The target was a PUA domain-containing protein from Candidatus Bathyarchaeota, and the sequence used may represent just one domain of it. Its binding site was a mostly helical surface where aromatic side chains and a proline lay between acidic and basic residues.

Target sequence: MIMKDLQKIRAVADYQFGKNTGTKMFPDTVRIVFSKNTGKIRHIFLEDQLLATMRPTTGLFVLTIAGAQRLTHEVIPLRLWVKLVDYAEPFVAKGRSAFAKHVIDADENIRPKDEVVILDSENNVLAVGKALLSGTEMKAFTRGIAVRVRRGVTEKS

The starting design was a minibinder of 67 residues: DKEEEAKRVKAALDFSIKFFKENPKMSSPPMINFLKELRAAPEKYTLKDVINLFFHLVRKGLKRLAQ

The two are predicted to dock like this:
Amino acid sequence: MIMKDLQKIRAVADYQFGKNTGTKMFPDTVRIVFSKNTGKIRHIFLEDQLLATMRPTTGLFVLTIAGAQRLTHEVIPLRLWVKLVDYAEPFVAKGRSAFAKHVIDADENIRPKDEVVILDSENNVLAVGKALLSGTEMKAFTRGIAVRVRRGVTEKS
Amino acid sequence: DKEEEAKRVKAALDFSIKFFKENPKMSSPPMINFLKELRAAPEKYTLKDVINLFFHLVRKGLKRLAQ
């Protein structure tokens, strides 16, 4: 692993998820996998767990469940989080998208298209996905999808 | 088979709604409304989904009462 590549993924994580995220998220023991087609950074593994994939179109990360769990555990303050009401938790954990009416709180810095982590009432990761609303809208809206879930924590591969 | 599964889902949701109406300290009006919404479209769910939801909600409710 080249130090410049580690510095790059850490810088992107700091930009996307907040100051000091990169060093917590990506220790020097991570394994970086590059795209054969473009030579650009593609996947980041820690101890053979895939944590994140870098989107070629934006240069920003999408998270696996393992990546979100590490982010939530290691990073203070956590950014880009969405908290869900308890009765909606089992469905979102299985991969169903989160409706705005079931969001009880959200990071107000969320913008549409952001990668977000959906949390249960005990701050455990339920799911990861793409915000369709801003954090302020998620808290205010009573209709529509707040987060298009890509992966739920109990979802099978 | 699908029709029978939907009947069982509906019955499980009826039981769940009655249970939480009889135990108001473990529920809330939004929670009851959620269960009624599921009941209005039982074909979208499996019996396993509803049983898991019921157990989840009981566990959450008991945790709140213990605090």

All structures and binding effects described here were predicted by computation, and none was measured in a laboratory.

At the outset, the binder's second and third helices and the loop between them covered target Y87, P90, F91 and H102. Polar contacts reached target D86, E89, S121 and E122, as well as the basic residues K94, R96 and K101. Each mutant was made from the best design so far, the incumbent, and compared with it.

The first mutant was M31->Q + H56->F. Binder M31, in helix 2, rested against target Y87. Binder H56, in helix 3, lay against target E89 and P90 and made hydrogen bonds to E89 and the backbone of D86. The binder bearing both substitutions was predicted to stick to the target worse than the starting design, which remained the incumbent. Q31 still touched Y87, and F56 touched D86, E89 and P90, but the histidine's hydrogen bonds were gone. That loss was a plausible cost, although this pair alone could not show which substitution was responsible.

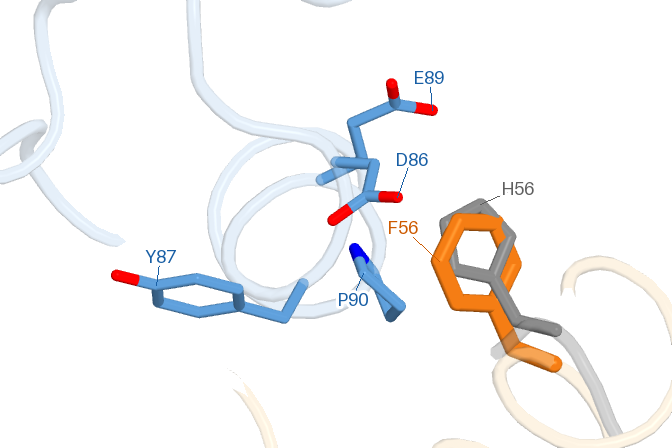
H56->F beside target D86, Y87, E89 and P90, with the old side chain in gray, the new one in orange and target residues in blue. The close-ups each come from a single predicted structure, whose polar contacts are dashed; a bond that most other predictions lack is treated as absent in the text.

Next came F34->Y + L57->I. Binder F34, in helix 2, sat against target Y87, F91 and H102, while L57, in helix 3, touched Y87. Here the pair raised predicted binding, and the mutant became the incumbent. Y34 kept Y87 and H102 but left F91, which binder D49 now touched, and I57 stayed on Y87. Both substitutions preserved the general character of the side chain, so a subtle improvement in fit seemed likely, but neither could be credited separately.

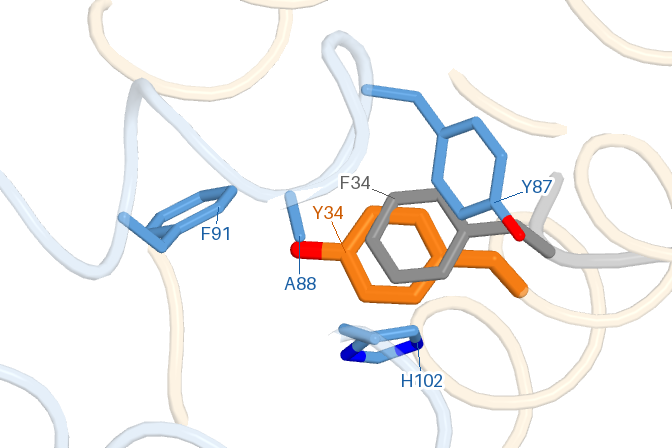
F34->Y among target Y87, A88, F91 and H102.

G61->A changed a helix 3 glycine that had no lasting contact with the target. The variant was expected to bind more strongly than the incumbent, and A61 was carried forward. The alanine made no lasting contact either. Alanine generally favors a helix more than flexible glycine does, so it may have steadied the helix that presented much of the binding surface.

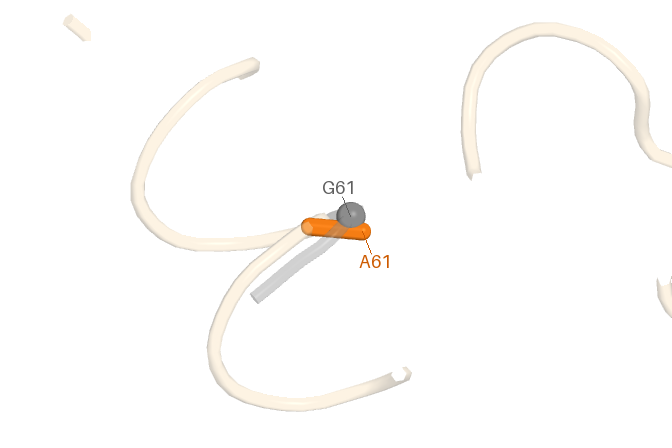
G61->A, with no target residue near enough to be drawn.

L53->A shortened a helix 3 side chain that lay against target P90. The binder bearing it was modelled as holding the target less well than the incumbent, and it was set aside. A53 touched both P90 and F91, but binder D49 lost its packing against F91 and K94, and H56 lost its hydrogen bond to the D86 backbone. Leucine's bulk may have maintained a spacing that suited its neighbors.

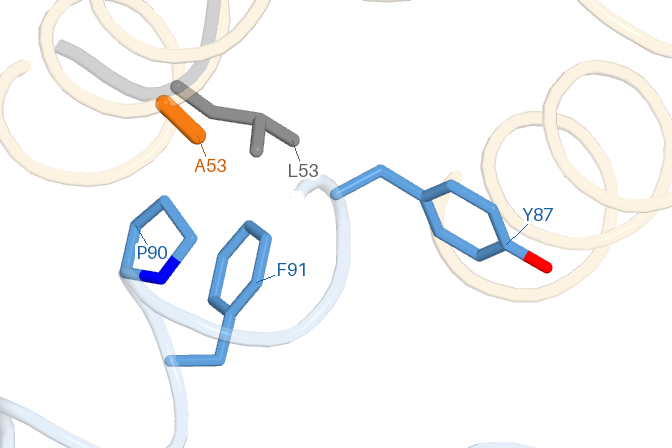
L53->A facing target Y87, P90 and F91.

D49->H replaced a helix 3 aspartate that touched target F91 and K94 and formed a salt bridge, a pairing of opposite charges, with that lysine. Here the substitution sharply lowered predicted binding and was dropped. The mutant could not be placed reliably on the target, so its contacts were unknown. A mostly neutral histidine would presumably have been a poor partner for the positive K94.

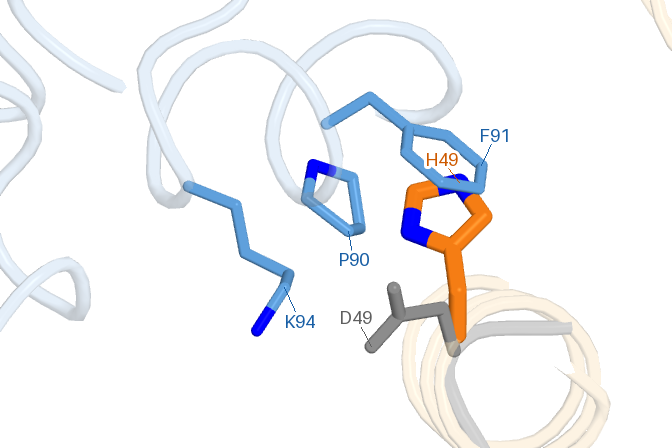
D49->H laid onto the incumbent's pose, near target P90, F91 and K94.

R8->K exchanged one positive residue for another in helix 1, where the arginine had no persistent target contact. The variant was computed to bind more strongly than the incumbent and took its place, adding K8 to Y34, I57 and A61. The lysine did not engage the target either, and the contacts offered no explanation for the gain.

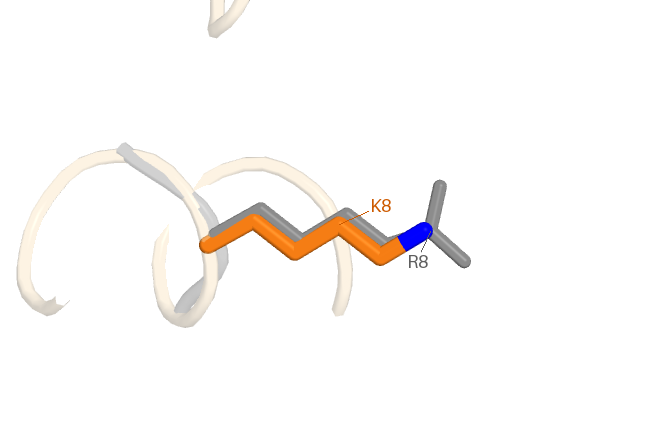
R8->K, with no target residue close enough to appear.

D49->Q + L53->M altered helix 3, where the aspartate met target F91 and K94 and the leucine met P90. The binder bearing this pair was predicted to stick far worse than the incumbent, and neither substitution was kept. Q49 still touched F91 but had no salt bridge to K94, while M53 reached both P90 and F91. The missing negative charge fitted the result for D49->H, though the methionine might have contributed too.

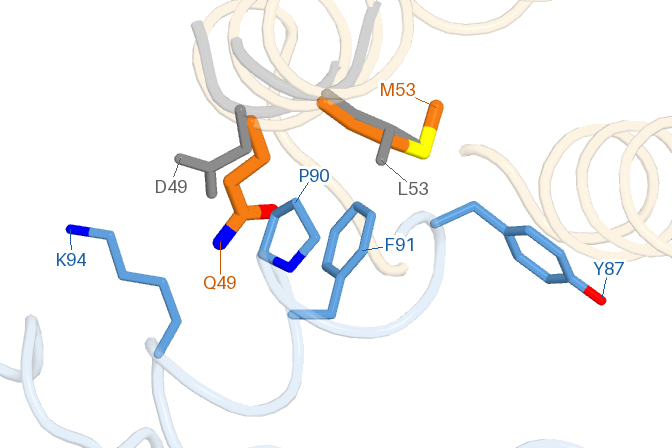
D49->Q + L53->M alongside target Y87, P90, F91 and K94.

S28->W + M31->W placed tryptophans at a binder loop position that only grazed target Y87 and a helix 2 position that rested on it. Here the substitutions greatly lowered computed binding, and the incumbent stayed. W28 contacted target V85 and Y87, while W31 contacted D86 and Y87 and hydrogen-bonded to D86. However, binder Y34 lost H102 and I57 lost Y87. The large rings may have made their contacts by displacing a better arrangement, though their separate effects were unresolved.

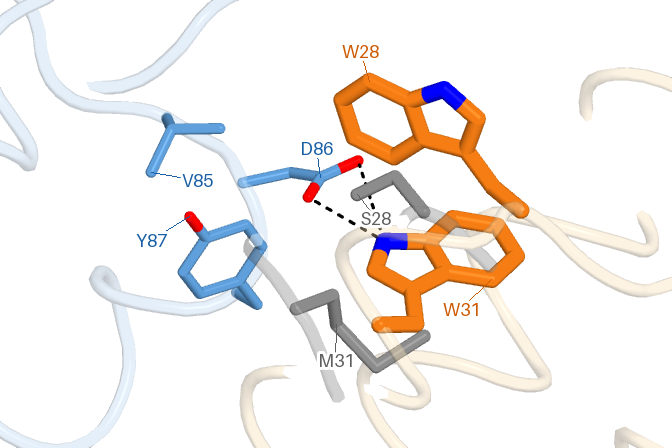
S28->W + M31->W next to target V85, D86 and Y87.

Y34->L put an aliphatic side chain in place of the binder ring that lay against target Y87 and H102. The variant was expected to show far weaker binding than the incumbent and was discarded. No dependable bound arrangement emerged. Since both phenylalanine and tyrosine had supported the interface, this position probably needed a flat aromatic ring among the target's rings, beyond simple hydrophobicity.

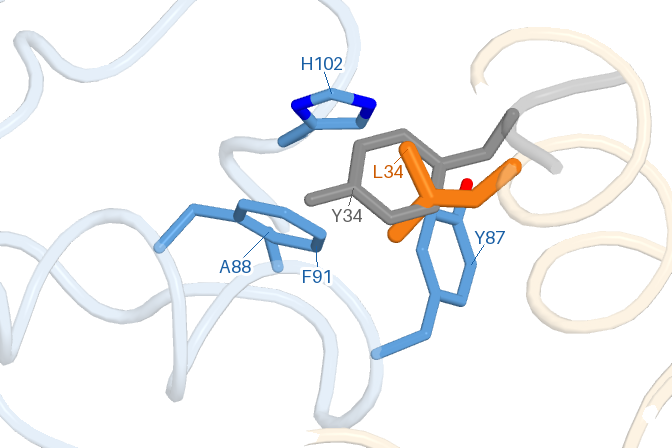
Y34->L with target Y87, A88, F91 and H102.

M31->Q was then made alone, replacing the binder methionine that rested on target Y87. The binder bearing it was predicted to hold the target far less well than the incumbent, so M31 stayed. Q31 left Y87 and hydrogen-bonded to target D86. Among other shifts, binder I57 lost Y87, L53 lost P90, and K44 lost its backbone hydrogen bond to R96. A flexible, nonpolar side chain apparently suited Y87 better. The penalty exceeded that of the earlier pair containing Q31, but the incumbent had changed in between.

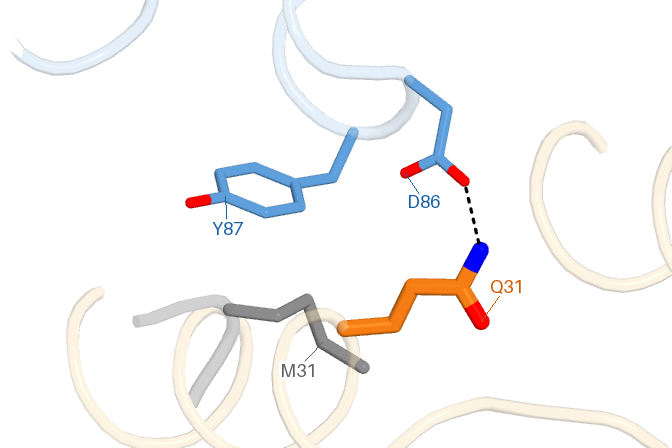
M31->Q near target D86 and Y87.

H56->F was also made alone, at the binder histidine that touched target P90 and hydrogen-bonded to E89 and the D86 backbone. Here the substitution lowered modelled binding and was not retained. F56 lay against the same residues without hydrogen bonds, and binder K60 lost its contacts with D86, E89 and S121. Phenylalanine lacks histidine's ring nitrogens, which likely helped organize this polar corner of the interface.

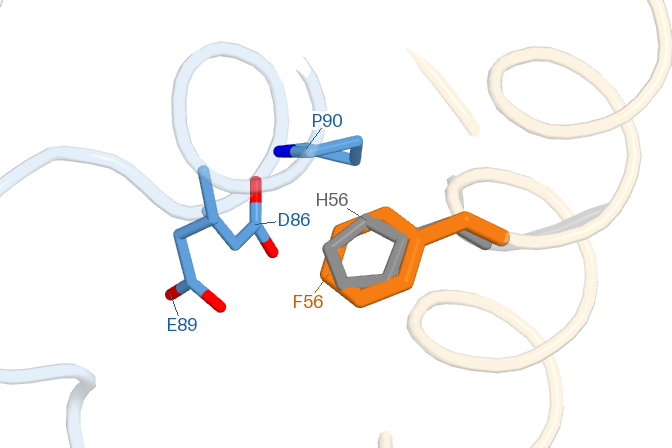
H56->F against target D86, E89 and P90.

P30->W enlarged a helix 2 residue that only brushed target Y87 in the incumbent. The variant was expected to bind more weakly, and the proline was kept. For all its size, W30 also just brushed Y87, so the contacts did not explain the decline. Proline's rigid backbone may have helped shape the beginning of the helix.

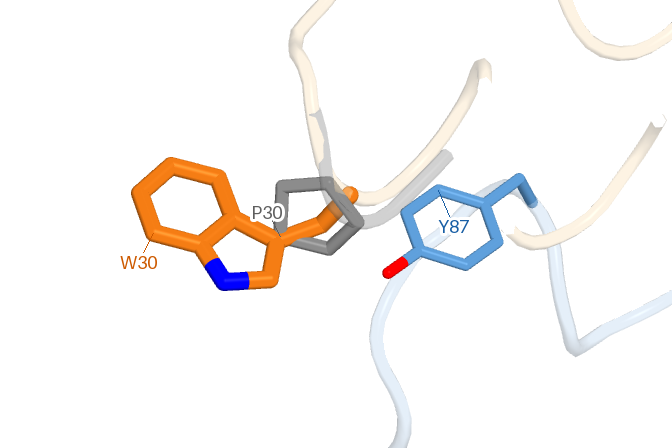
P30->W beside target Y87.

D49->W introduced a large ring where the binder aspartate touched target F91 and paired with K94. The binder bearing it was computed to stick far worse than the incumbent and was set aside. W49 spread over P90, F91 and K94, but the salt bridge vanished, and binder K44 and Y45 both lost target R96. Every mutant at position 49 had removed the negative charge and fared much worse, suggesting that extra packing could not replace it.

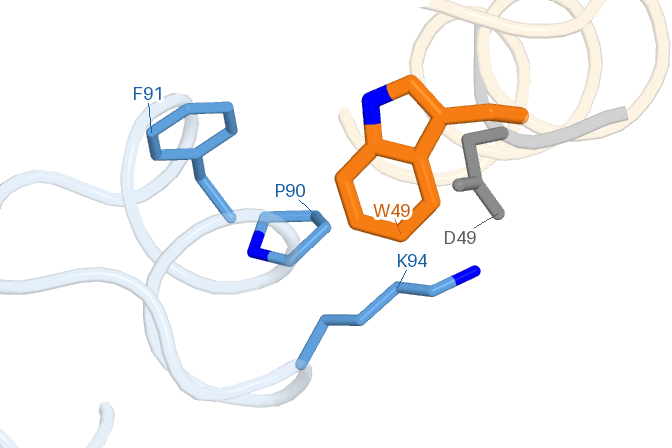
D49->W facing target P90, F91 and K94.

K60->E reversed the charge of a helix 3 lysine that touched target D86, formed a salt bridge with E89 and hydrogen-bonded to S121. Here the reversal steeply lowered predicted binding, and K60 was retained. The modelling gave no trustworthy placement for this mutant. Repulsion was the likely cause, since a glutamate would have faced the acidic D86 and E89, with target E122 nearby.

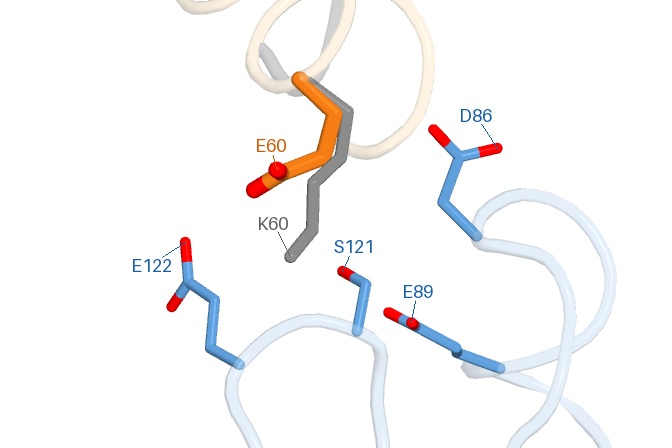
K60->E laid onto the incumbent's pose, with target D86, E89, S121 and E122.

Y45->V trimmed a binder loop residue that lay against target F91 and R96. The variant was expected to bind about as well as the incumbent, which stayed in place. V45 kept F91 but lost R96, and binder L38 settled against F91. The tyrosine's contact with R96 thus seemed dispensable, or else the new packing made up for it.

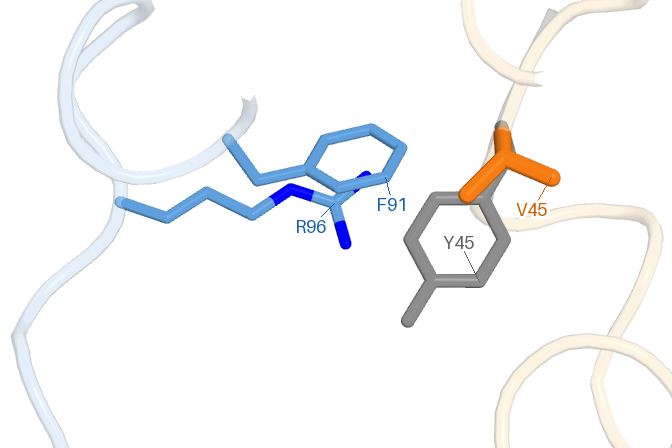
Y45->V near target F91 and R96.

L38->K put a charge on helix 2 where leucine made only glancing contact with target F91. The binder bearing it was predicted to stick far worse than the incumbent and was dropped. It had no reliable bound structure, and so slight a contact hardly explained the loss. Lysine may have disturbed the binder's own hydrophobic packing or been repelled by the site's basic residues.

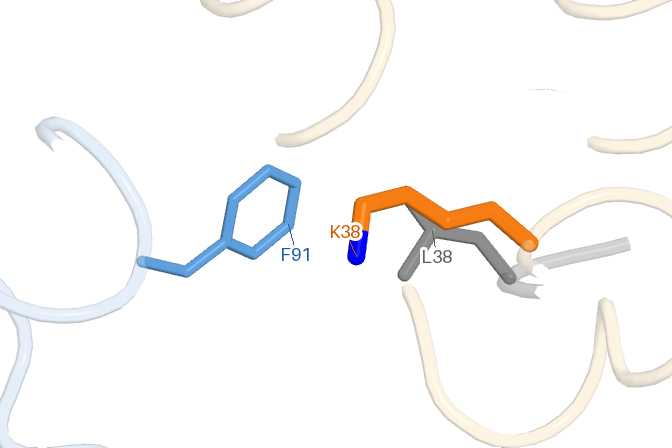
L38->K next to target F91.

R64->K changed the helix 3 arginine that formed a salt bridge with target D86. Here the substitution kept computed binding roughly steady, and the incumbent retained R64. K64 made the same salt bridge, suggesting that positive charge mattered more at this position than the shape of the group carrying it.

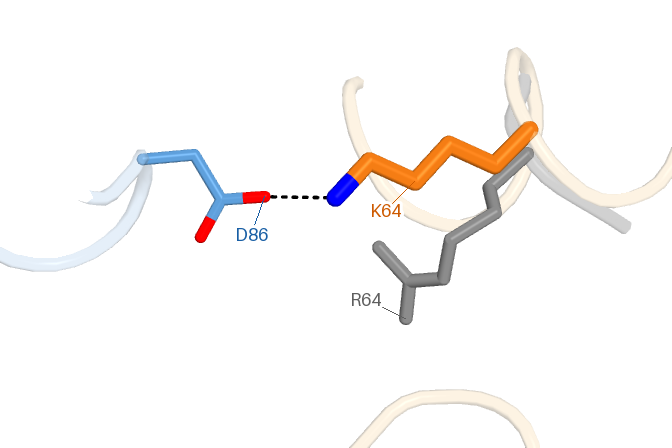
R64->K opposite target D86.

Y34->I replaced the binder tyrosine lying against target Y87 and H102 with a branched aliphatic residue. The variant was expected to show far weaker binding than the incumbent and was not kept. As with leucine, its position on the target could not be established with confidence, which strengthened the inference that an aromatic ring was needed.

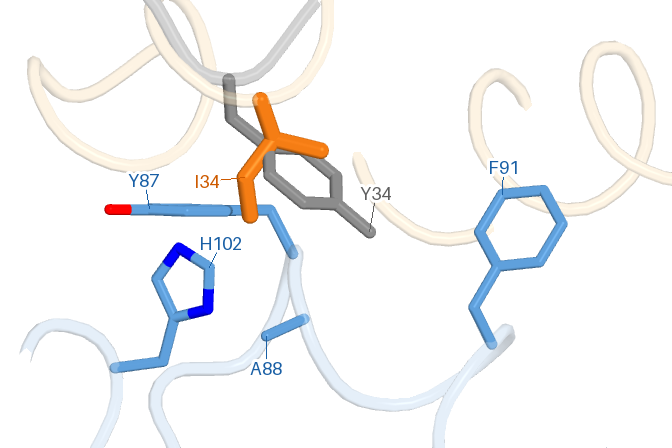
Y34->I laid onto the incumbent's pose, among target Y87, A88, F91 and H102.

The best design overall carried R8->K + F34->Y + L57->I + G61->A. It was predicted to bind far better than the starting design, and its interface was modelled with confidence.

Final sequence: DKEEEAKKVKAALDFSIKFFKENPKMSSPPMINYLKELRAAPEKYTLKDVINLFFHIVRKALKRLAQ

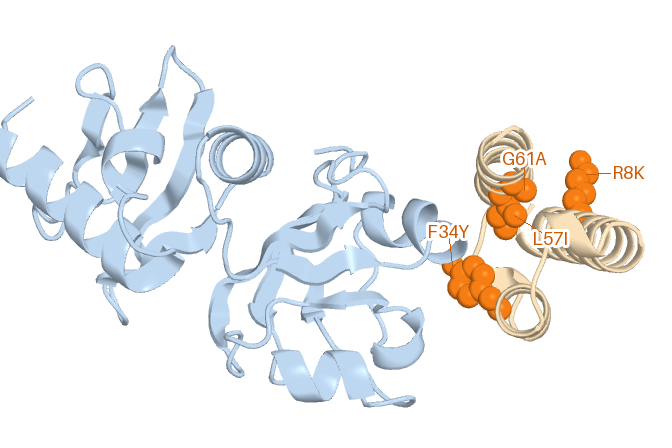
The whole final complex, with the target in pale blue, the binder in pale orange and the side chains that differ from the start as orange spheres.

For this target, the predictions favored a binder that covered Y87, P90, F91 and H102 with well-fitted, largely nonpolar side chains: methionine at binder position 31, an aromatic ring at 34, leucine at 53, and isoleucine at 57, which was tested only together with Y34. Around that center they favored complementary polar groups, especially binder D49 for target K94, H56 for E89 and the D86 backbone, and K60 for the acidic patch. Position 64 accepted either arginine or lysine, and position 45 tolerated valine. The salt bridges from binder E37 to target K101 and from binder K63 to target E122 persisted but went untested.

Where the binder made little or no contact, the predictions preferred K8, P30, L38 and A61. They weighed against removing the charge at 49, reversing it at 60, introducing lysine at 38, giving up the ring at 34 or the hydrogen bonds at 56, shrinking 53 to alanine, and placing glutamine at 31 or paired tryptophans at 28 and 31, even when a substitution brought new contacts.